Substitutions in a minibinder against a Eubacteriales transcriptional regulator

The target is a transcriptional regulator from Eubacteriales: MKHNEQSQQTKQALSEALKAMMKKKPLNKITVRELVEDCGVNRKTFYYHFEDIFSLLKWTLDQEAMCMFGKYDLVSQRRDAVDFALDYISSNHDILHNIVHSIGRSELSRYFYNDIYEPIHKLVCEAVKKHSVTAEDSYQVFLSRFLTEAIAGILLDCIERDMGDRKKLAEYIAATITGAILGSLGVSK

The starting binder is: MTPEQEAAFEDLLEMAVDEFGDDVDPEELREIFEEALRENGGNPGIALFWAQSRYVRLLRRRLRQ

Modelled complex:
């Protein structure tokens, strides 16, 4: 077996063990010892891949974020992308709630920031191009950051609180993104 | 510290000793935990997590040297 395949299998096993344990107890009470015992590896193997449990959490969230944000193109499939993100939050609410109450809202927001910012910025740039508007690069960046903060806050509220009507919320988010971008750029519908 | 904050520190110390034994410096760990408390609005659970992460990284770097 190649080292890369074995390495990925080990990371995945530790990640699944972490997620399973988070369903049973607070993330801040999970130890490296428990994780390695569950996976049948030793602490040296854990530390070869990860500096600490937060590093494992980051790797786990990277894998989940690829699933959450990577399936649908926000530019062409905006409603599907928002629907999928909200469905992911709903399906994984216990784990995400554990994470936010263990690492804090600000840190979880910082972690998701680029995964929201990059597709939003792409949308802003495509809108500028599609409608042939004149917009300073600094304004495009500002608009992208503004929308990213708003969307991140809404998603964190969904994690910490009851989401309500998921389909209606997804409709509002998708419509608001579109309207805010076009309106901010001075584009008439 | 409040009783809840002190209890979180005791959990943190117990977890650190379980991982690193005699290499743990309780006074240094307390300083790190108190800093994490200040950074996180006094929240003991969040401070526990970040103090643990910071201290594990610190000790592993020292022991690798």
């Amino acid at each position: 077996m190649k080292h890369n395949e074995q390495s990925q299998q080990t990371k995945q096993a530790l990640s699944e063990a972490l997620k399973a344990m988070m369903k049973k107890k607070p993330l801040n009470k999970i130890t490296v010892r428990e994780l390695v015992e569950d996976c049948g590896v030793n602490r040296k193997t854990f530390y070869y891949h990860f500096e600490d449990i937060f590093s494992l959490l980051k790797w786990t969230l990277d894998q989940e974020a690829m699933c959450m944000f990577g399936k649908y193109d926000l530019v062409s499939q905006r409603r599907d992308a928002v629907d999928f993100a909200l469905d992911y939050i709903s399906s994984n609410h216990d784990i995400l709630h554990n994470i936010v109450h263990s690492i804090g809202r600000s840190e979880l927001s910082r972690y998701f920031y680029n995964d929201i910012y990059e597709p939003i910025h792409k949308l802003v740039c495509e809108a500028v191009k599609k409608h042939s508007v004149t917009a300073e690069d600094s304004y495009q960046v500002f608009l992208s950051r503004f929308l990213t903060e708003a969307i991140a806050g809404i998603l964190l509220d969904c994690i910490e609180r009851d989401m309500g009507d998921r389909k209606k919320l997804a409709e509002y988010i998708a419509a608001t993104i579109t309207g805010a971008i076009l309106g901010s750029l001075g584009v008439s519908k | 510290m409040t009783p809840e904050q002190e209890a979180a520190f005791e959990d943190l110390l117990e977890m650190a000793v379980d991982e690193f034994g005699d290499d743990v410096d309780p006074e240094e760990l307390r300083e790190i935990f108190e800093e994490a408390l200040r950074e996180n609005g006094g929240n003991p659970g969040i401070a526990l997590f970040w103090a643990q992460s910071r201290y594990v990284r610190l000790l592993r770097r020292r022991l690798r040297q």

All structures and binding outcomes here are computed predictions, with no experiment behind them.

Problem: What does S53L, in the binder's third helix, do to the starting design?

Solution: Predicted affinity rises. Ser53 hydrogen-bonds to target Asp52, whereas leucine packs against both Asp52 and Phe54. Covering that aromatic ring probably repays the lost bond. Binder Asp18 also gains a backbone hydrogen bond with target Arg33. This variant becomes the working design.

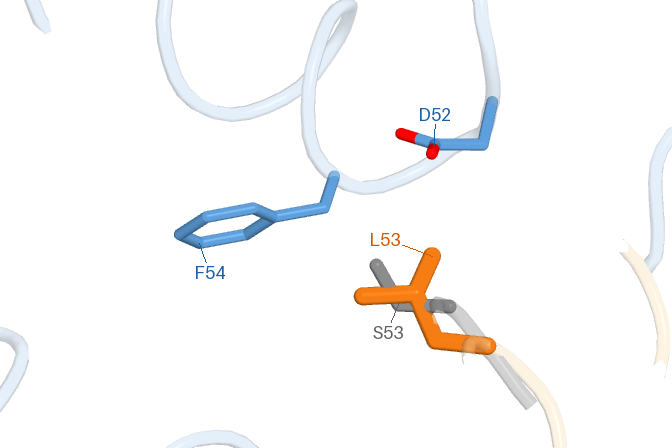
S53L beside target Asp52 and Phe54, with the old side chain gray, the new one orange and target residues blue. The close-ups each come from a single predicted structure, whose polar contacts are dashed; the text follows the consensus of the predictions, so the two can differ.

Problem: How does W50R, on the same helix, compare with the working design?

Solution: Predicted affinity falls sharply. Trp50 lies against target Phe54, Ile103 and Glu107 and hydrogen-bonds to the Ile103 backbone. With arginine, no reliable binding arrangement emerges, suggesting that a flexible, charged chain cannot replace the broad ring. Trp50 stays.

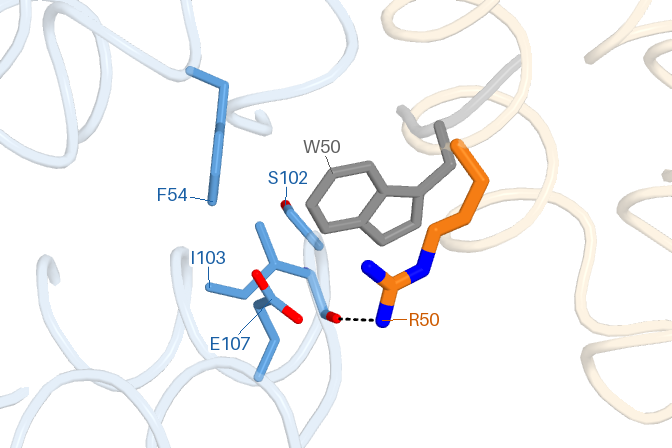
W50R with target Phe54, Ile103 and Glu107.

Problem: What follows from F49Y, one position earlier?

Solution: Predicted affinity is far lower. Phe49 nestles among target Leu27, Asn28, Phe54, Ser102 and Ile103. Tyrosine adds only a hydroxyl, yet the binder can no longer be placed confidently. The pocket may lack room for it, and Phe49 is retained.

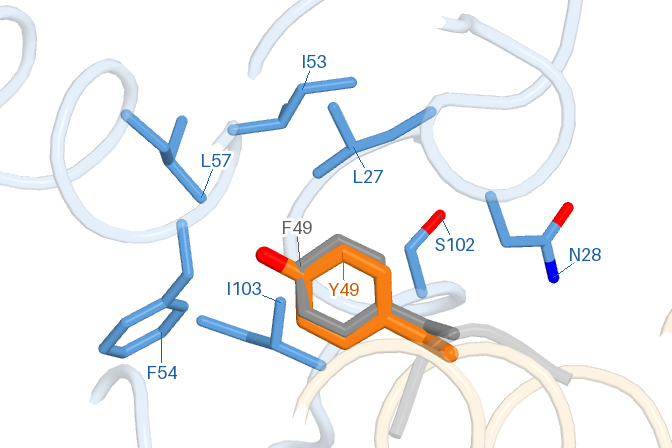
F49Y among target Leu27, Asn28, Phe54 and Ile103.

Problem: Does N40H, in the binder's second helix, make a difference?

Solution: It is predicted to be tolerated, with essentially no change. Neither side chain makes lasting contact with the target, although binder Asp18 loses its backbone hydrogen bond to target Arg33. The working design stays as it is.

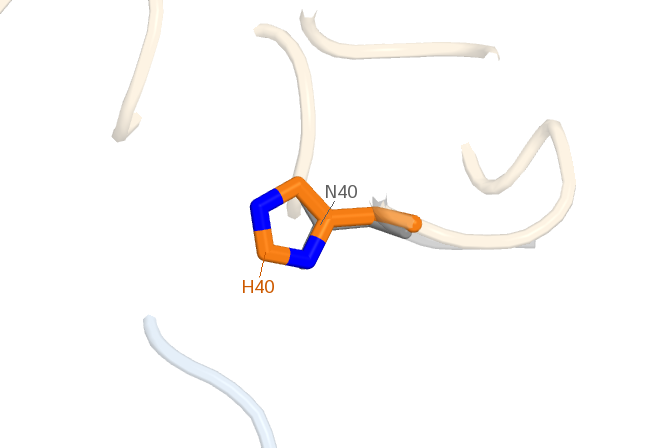
N40H, with no target residue near enough to show.

Problem: What happens with D18E/R57M, spanning the first and third helices?

Solution: Predicted affinity falls steeply, and the pair is dropped. Binder Asp18 forms a salt bridge with target Arg33, as binder Arg57 does with target Glu51 and Asp52. The variant yields no trustworthy complex. Glutamate lengthens one side chain and methionine removes the other's charge, so either could be responsible.

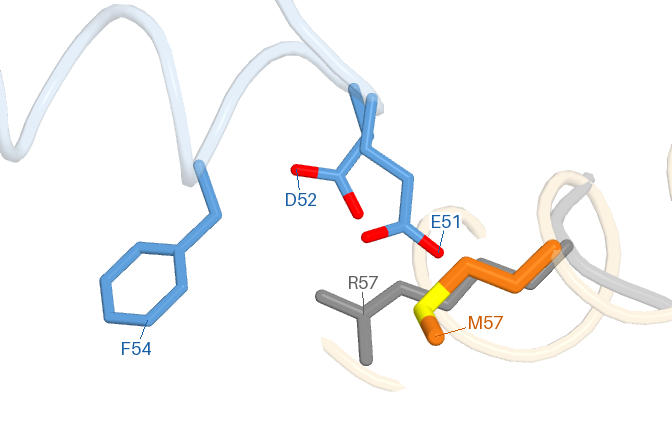
R57M near target Glu51, Asp52 and Phe54.

Problem: How does the third-helix substitution W50V fare?

Solution: It is predicted to be severely damaging, and is discarded. The binder's placement becomes uncertain. Valine is hydrophobic, but lacks both tryptophan's reach and the ring NH that bonds to the target's Ile103 backbone. Taken with W50R, this suggests that neither length nor hydrophobicity alone suffices.

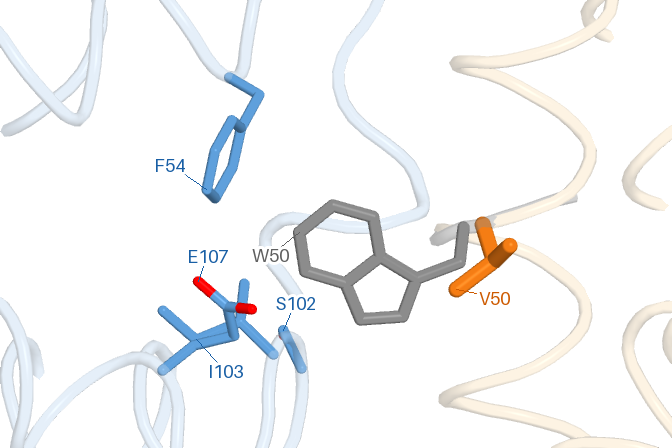
W50V with target Phe54, Ile103 and Glu107.

Problem: What is the effect of D18E/L48S, in the first and third helices?

Solution: Predicted affinity is lower. Glu18 keeps the backbone hydrogen bond to target Arg33 but loses the salt bridge and packing. Leu48 rests against target Asn28 and Lys29, while serine only grazes Asn28. Elsewhere, binder Ile46 gains contact with target Ser102, and binder Met15 leaves target Thr31. Either substitution may contribute, and neither is kept.

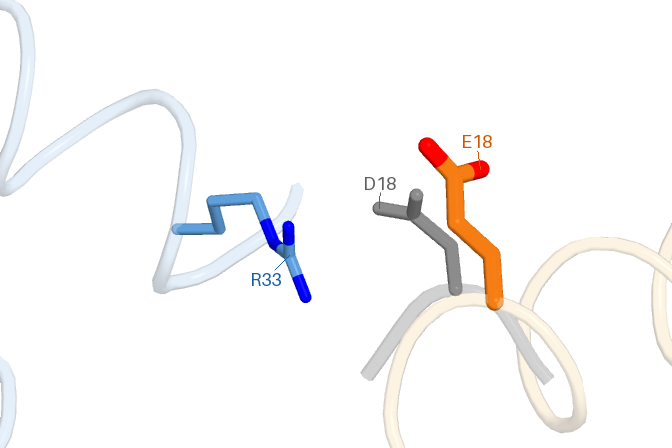
D18E beside target Arg33.

Problem: Where does V56S, in the third helix, take the design?

Solution: Predicted affinity is higher, and Ser56 joins the working design. Both valine and serine merely brush target Tyr47. However, binder Arg60 gains a hydrogen bond to the target's Glu51 backbone, while binder Asp18 loses its backbone bond to target Arg33. A smaller, polar neighbor may help Arg60 settle.

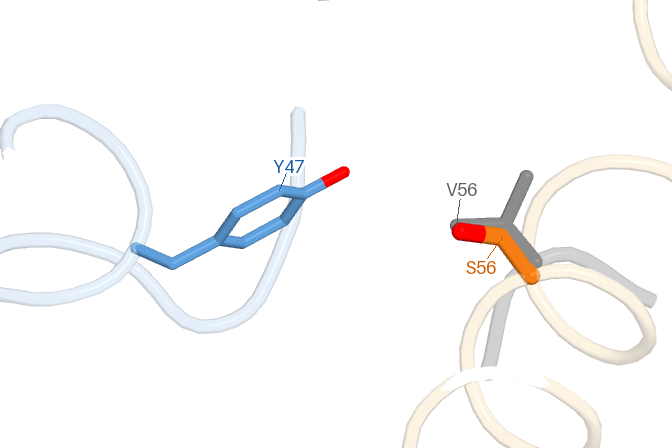
V56S beside target Tyr47.

Problem: What comes of N40H/L59V, in the second and third helices?

Solution: The pair is predicted to be advantageous, and both substitutions are carried forward. Neither position steadily touches the target before or after, and binder Asp11 stops packing against target Lys29, so the contacts do not explain the gain. N40H was neutral earlier, which hints at L59V, but that substitution is not tested alone.

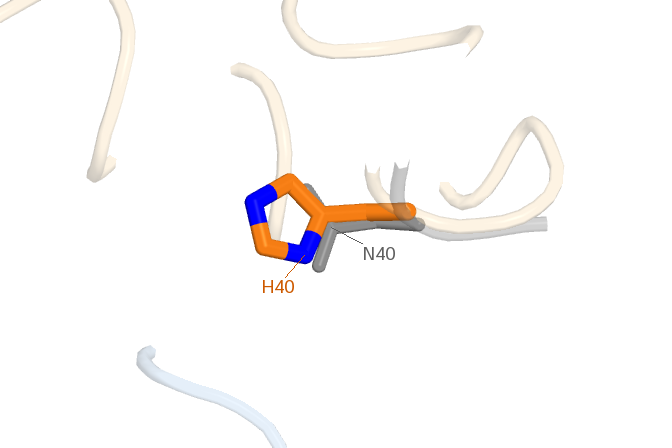
N40H, with no target residue within drawing range.

Problem: How does the design respond to E19R, in the first helix?

Solution: Predicted affinity falls a long way. Glu19 packs against target Arg43, forms a salt bridge with it and hydrogen-bonds to target Tyr47. Arginine still engages Tyr47 but abandons Arg43, plausibly through charge repulsion. Among other shifts, binder Arg60 loses its salt bridge to target Glu51. Glu19 remains.

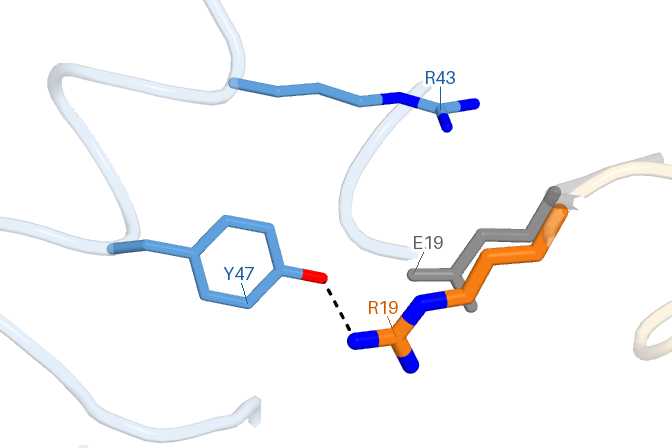
E19R with target Arg43 and Tyr47.

Problem: What about M15G/E19Y, both in the first helix?

Solution: Predicted affinity is much lower, and the pair is set aside. No dependable complex is modelled. Glycine removes the side chain that covers target Lys29 and Thr31 and may loosen the helix, while tyrosine removes the charge facing target Arg43. Their effects cannot be separated.

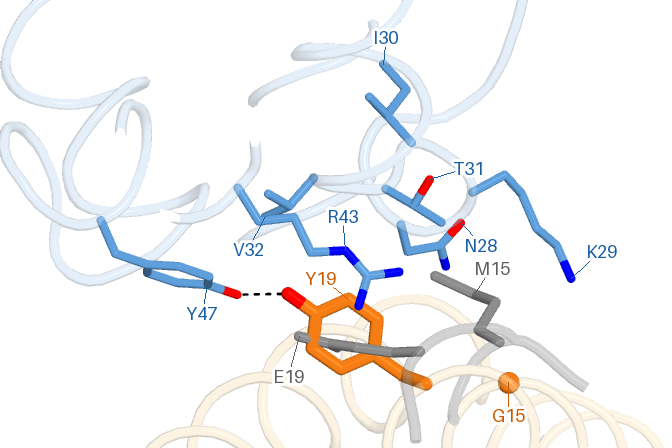
M15G/E19Y near target Lys29, Thr31, Arg43 and Tyr47.

Problem: What does R60M do, late in the third helix?

Solution: Predicted affinity falls. Arg60 packs against and hydrogen-bonds to target Tyr47, and holds target Glu51 through a salt bridge and a bond to its backbone. Methionine preserves only the packing, and binder Glu19 also loses its bond to Tyr47. Arginine's charged tip appears to matter, and Arg60 is kept.

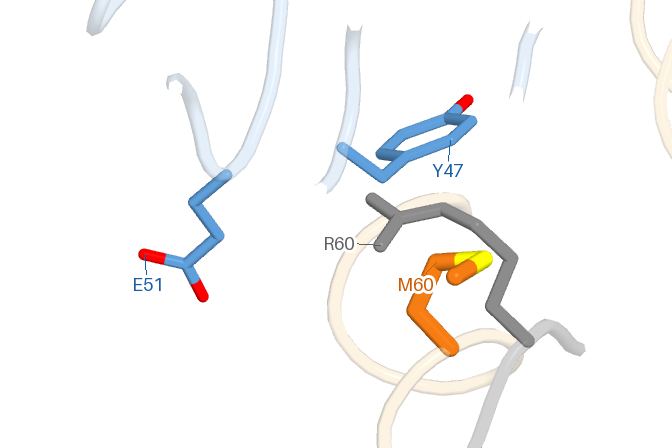
R60M with target Tyr47 and Glu51.

Problem: How does E19M/F49W, in the first and third helices, turn out?

Solution: It is predicted to be strongly damaging and is not adopted. Met19 spreads over target Thr31, Val32, Arg33 and Arg43 but forms no salt bridge. Trp49 keeps phenylalanine's partners and adds target Ile53. Meanwhile, binder Ile46 leaves target Ile103, and binder Arg60 loses its bridge to target Glu51. Wider packing apparently cannot offset lost charge pairing or possible crowding, though neither substitution is isolated.

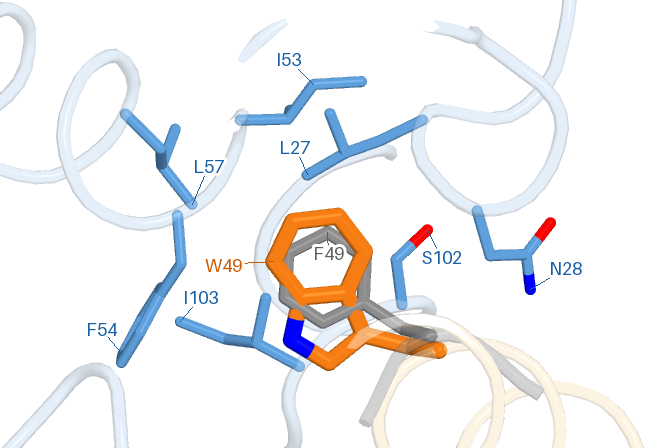
F49W among target Leu27, Ile53, Phe54 and Ile103.

Problem: What results from S56L, in the third helix?

Solution: Predicted affinity is far lower, so Ser56 stays. Leucine only skims target Tyr47 and Asp52. Binder Gln52 gains a bond to the target's Asn28 backbone, but binder Glu19 loses its packing against target Arg43 and its bond to Tyr47, and binder Met15 leaves target Thr31. With serine ahead of both valine and leucine, bulk here seems to disturb neighboring contacts.

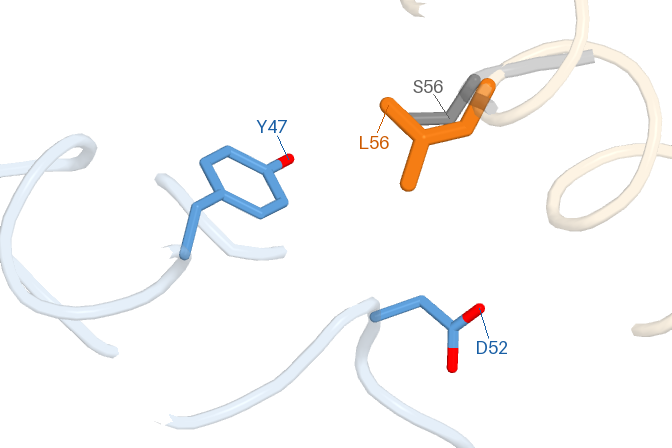
S56L near target Tyr47 and Asp52.

Problem: How does E19V, in the first helix, compare?

Solution: Predicted affinity falls markedly, and the variant is dropped. Valine makes just a backbone hydrogen bond with target Arg43, giving up glutamate's salt bridge, packing and bond to target Tyr47. Binder Arg60 again loses its bridge to target Glu51. A short, nonpolar side chain seems poorly suited to these polar partners.

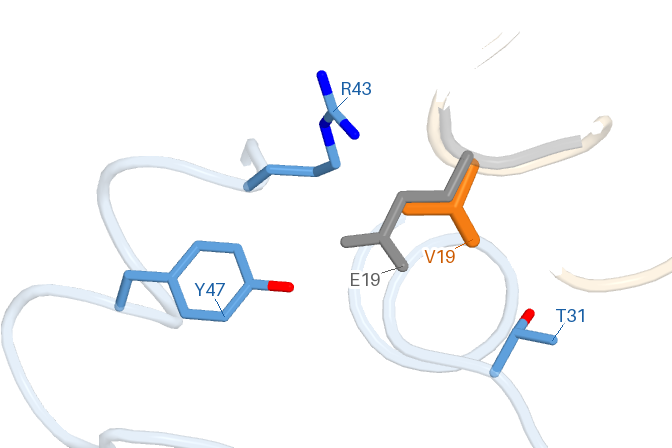
E19V with target Thr31, Arg43 and Tyr47.

Problem: What is the outcome of R57W, in the third helix?

Solution: Predicted affinity is much lower. Arg57 pairs with target Glu51 and Asp52, whereas tryptophan only packs against and hydrogen-bonds to Glu51. Binder Arg60 loses its salt bridge too, and binder Leu48 leaves target Lys29. This acidic loop probably prefers a positive charge, and Arg57 is retained.

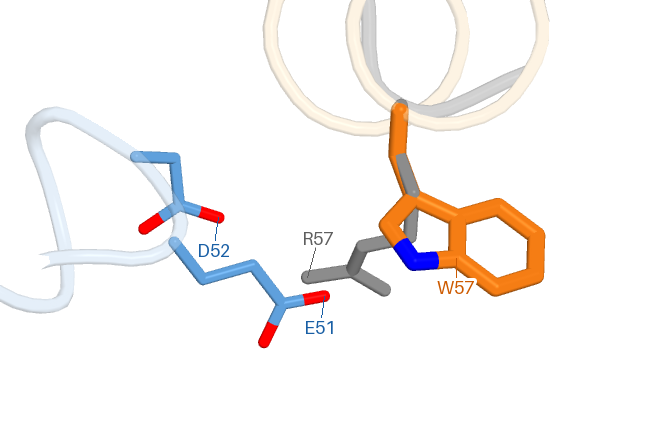
R57W beside target Glu51 and Asp52.

Problem: What does E19D do in the first helix?

Solution: Predicted affinity falls, though less than with arginine or valine. Aspartate keeps the packing and salt bridge with target Arg43 but loses the bond to target Tyr47, and binder Arg60's bridge to target Glu51 disappears. Both charge and reach seem to count, and Glu19 stays.

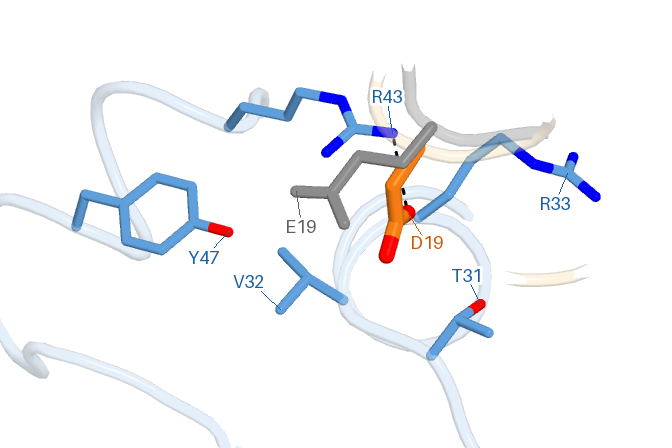
E19D near target Arg33, Arg43 and Tyr47.

Problem: How does D18E/R60K, in the first and third helices, fare?

Solution: The pair is predicted to be very damaging and is discarded. Both charges are conserved, yet Glu18 scarcely meets target Arg33, and Lys60 holds target Tyr47 but releases Glu51. Binder Met15 and Glu19 also lose some packing. Side-chain geometry likely matters alongside charge, although each substitution's share is unknown.

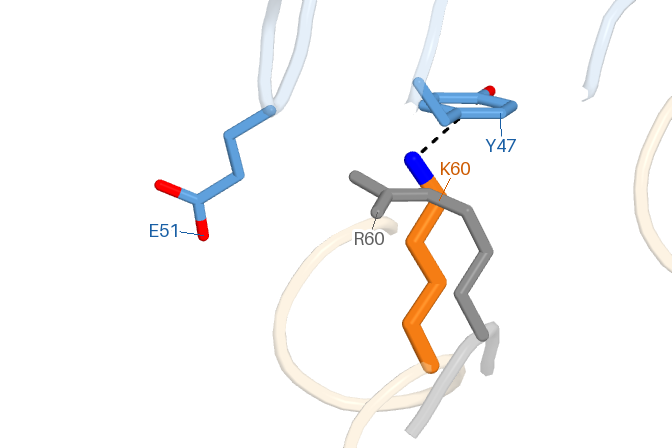
R60K with target Tyr47 and Glu51.

The best design overall carries N40H/S53L/V56S/L59V, with a confidently modelled interface and far higher predicted affinity than the start: MTPEQEAAFEDLLEMAVDEFGDDVDPEELREIFEEALREHGGNPGIALFWAQLRYSRLVRRRLRQ

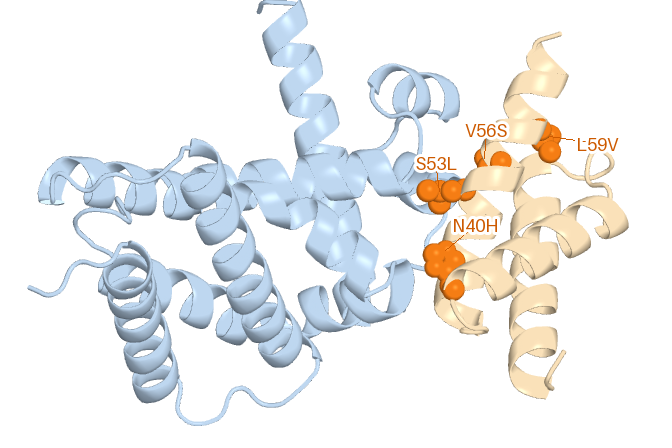
The final complex, with the target pale blue, the binder pale orange and the side chains that differ from the start as orange spheres.

The predictions favor a hydrophobic center on the binder's third helix: phenylalanine at 49 and tryptophan at 50 against target Phe54 and Ile103, with leucine at 53 also covering Phe54. Binder Met15, Ile46 and Leu48 supply surrounding packing, though none is tested alone.

Around that center, they favor charges of the appropriate reach: binder Glu19 for target Arg43 and Tyr47, binder Arg57 and Arg60 for the target's acidic Glu51–Asp52 loop, and probably binder Asp18 for target Arg33. Position 56 does best with a small, polar serine. The predictions argue against bulk at 56, replacing either central aromatic residue, removing these charges, or assuming that a chemically similar side chain will make the same contacts.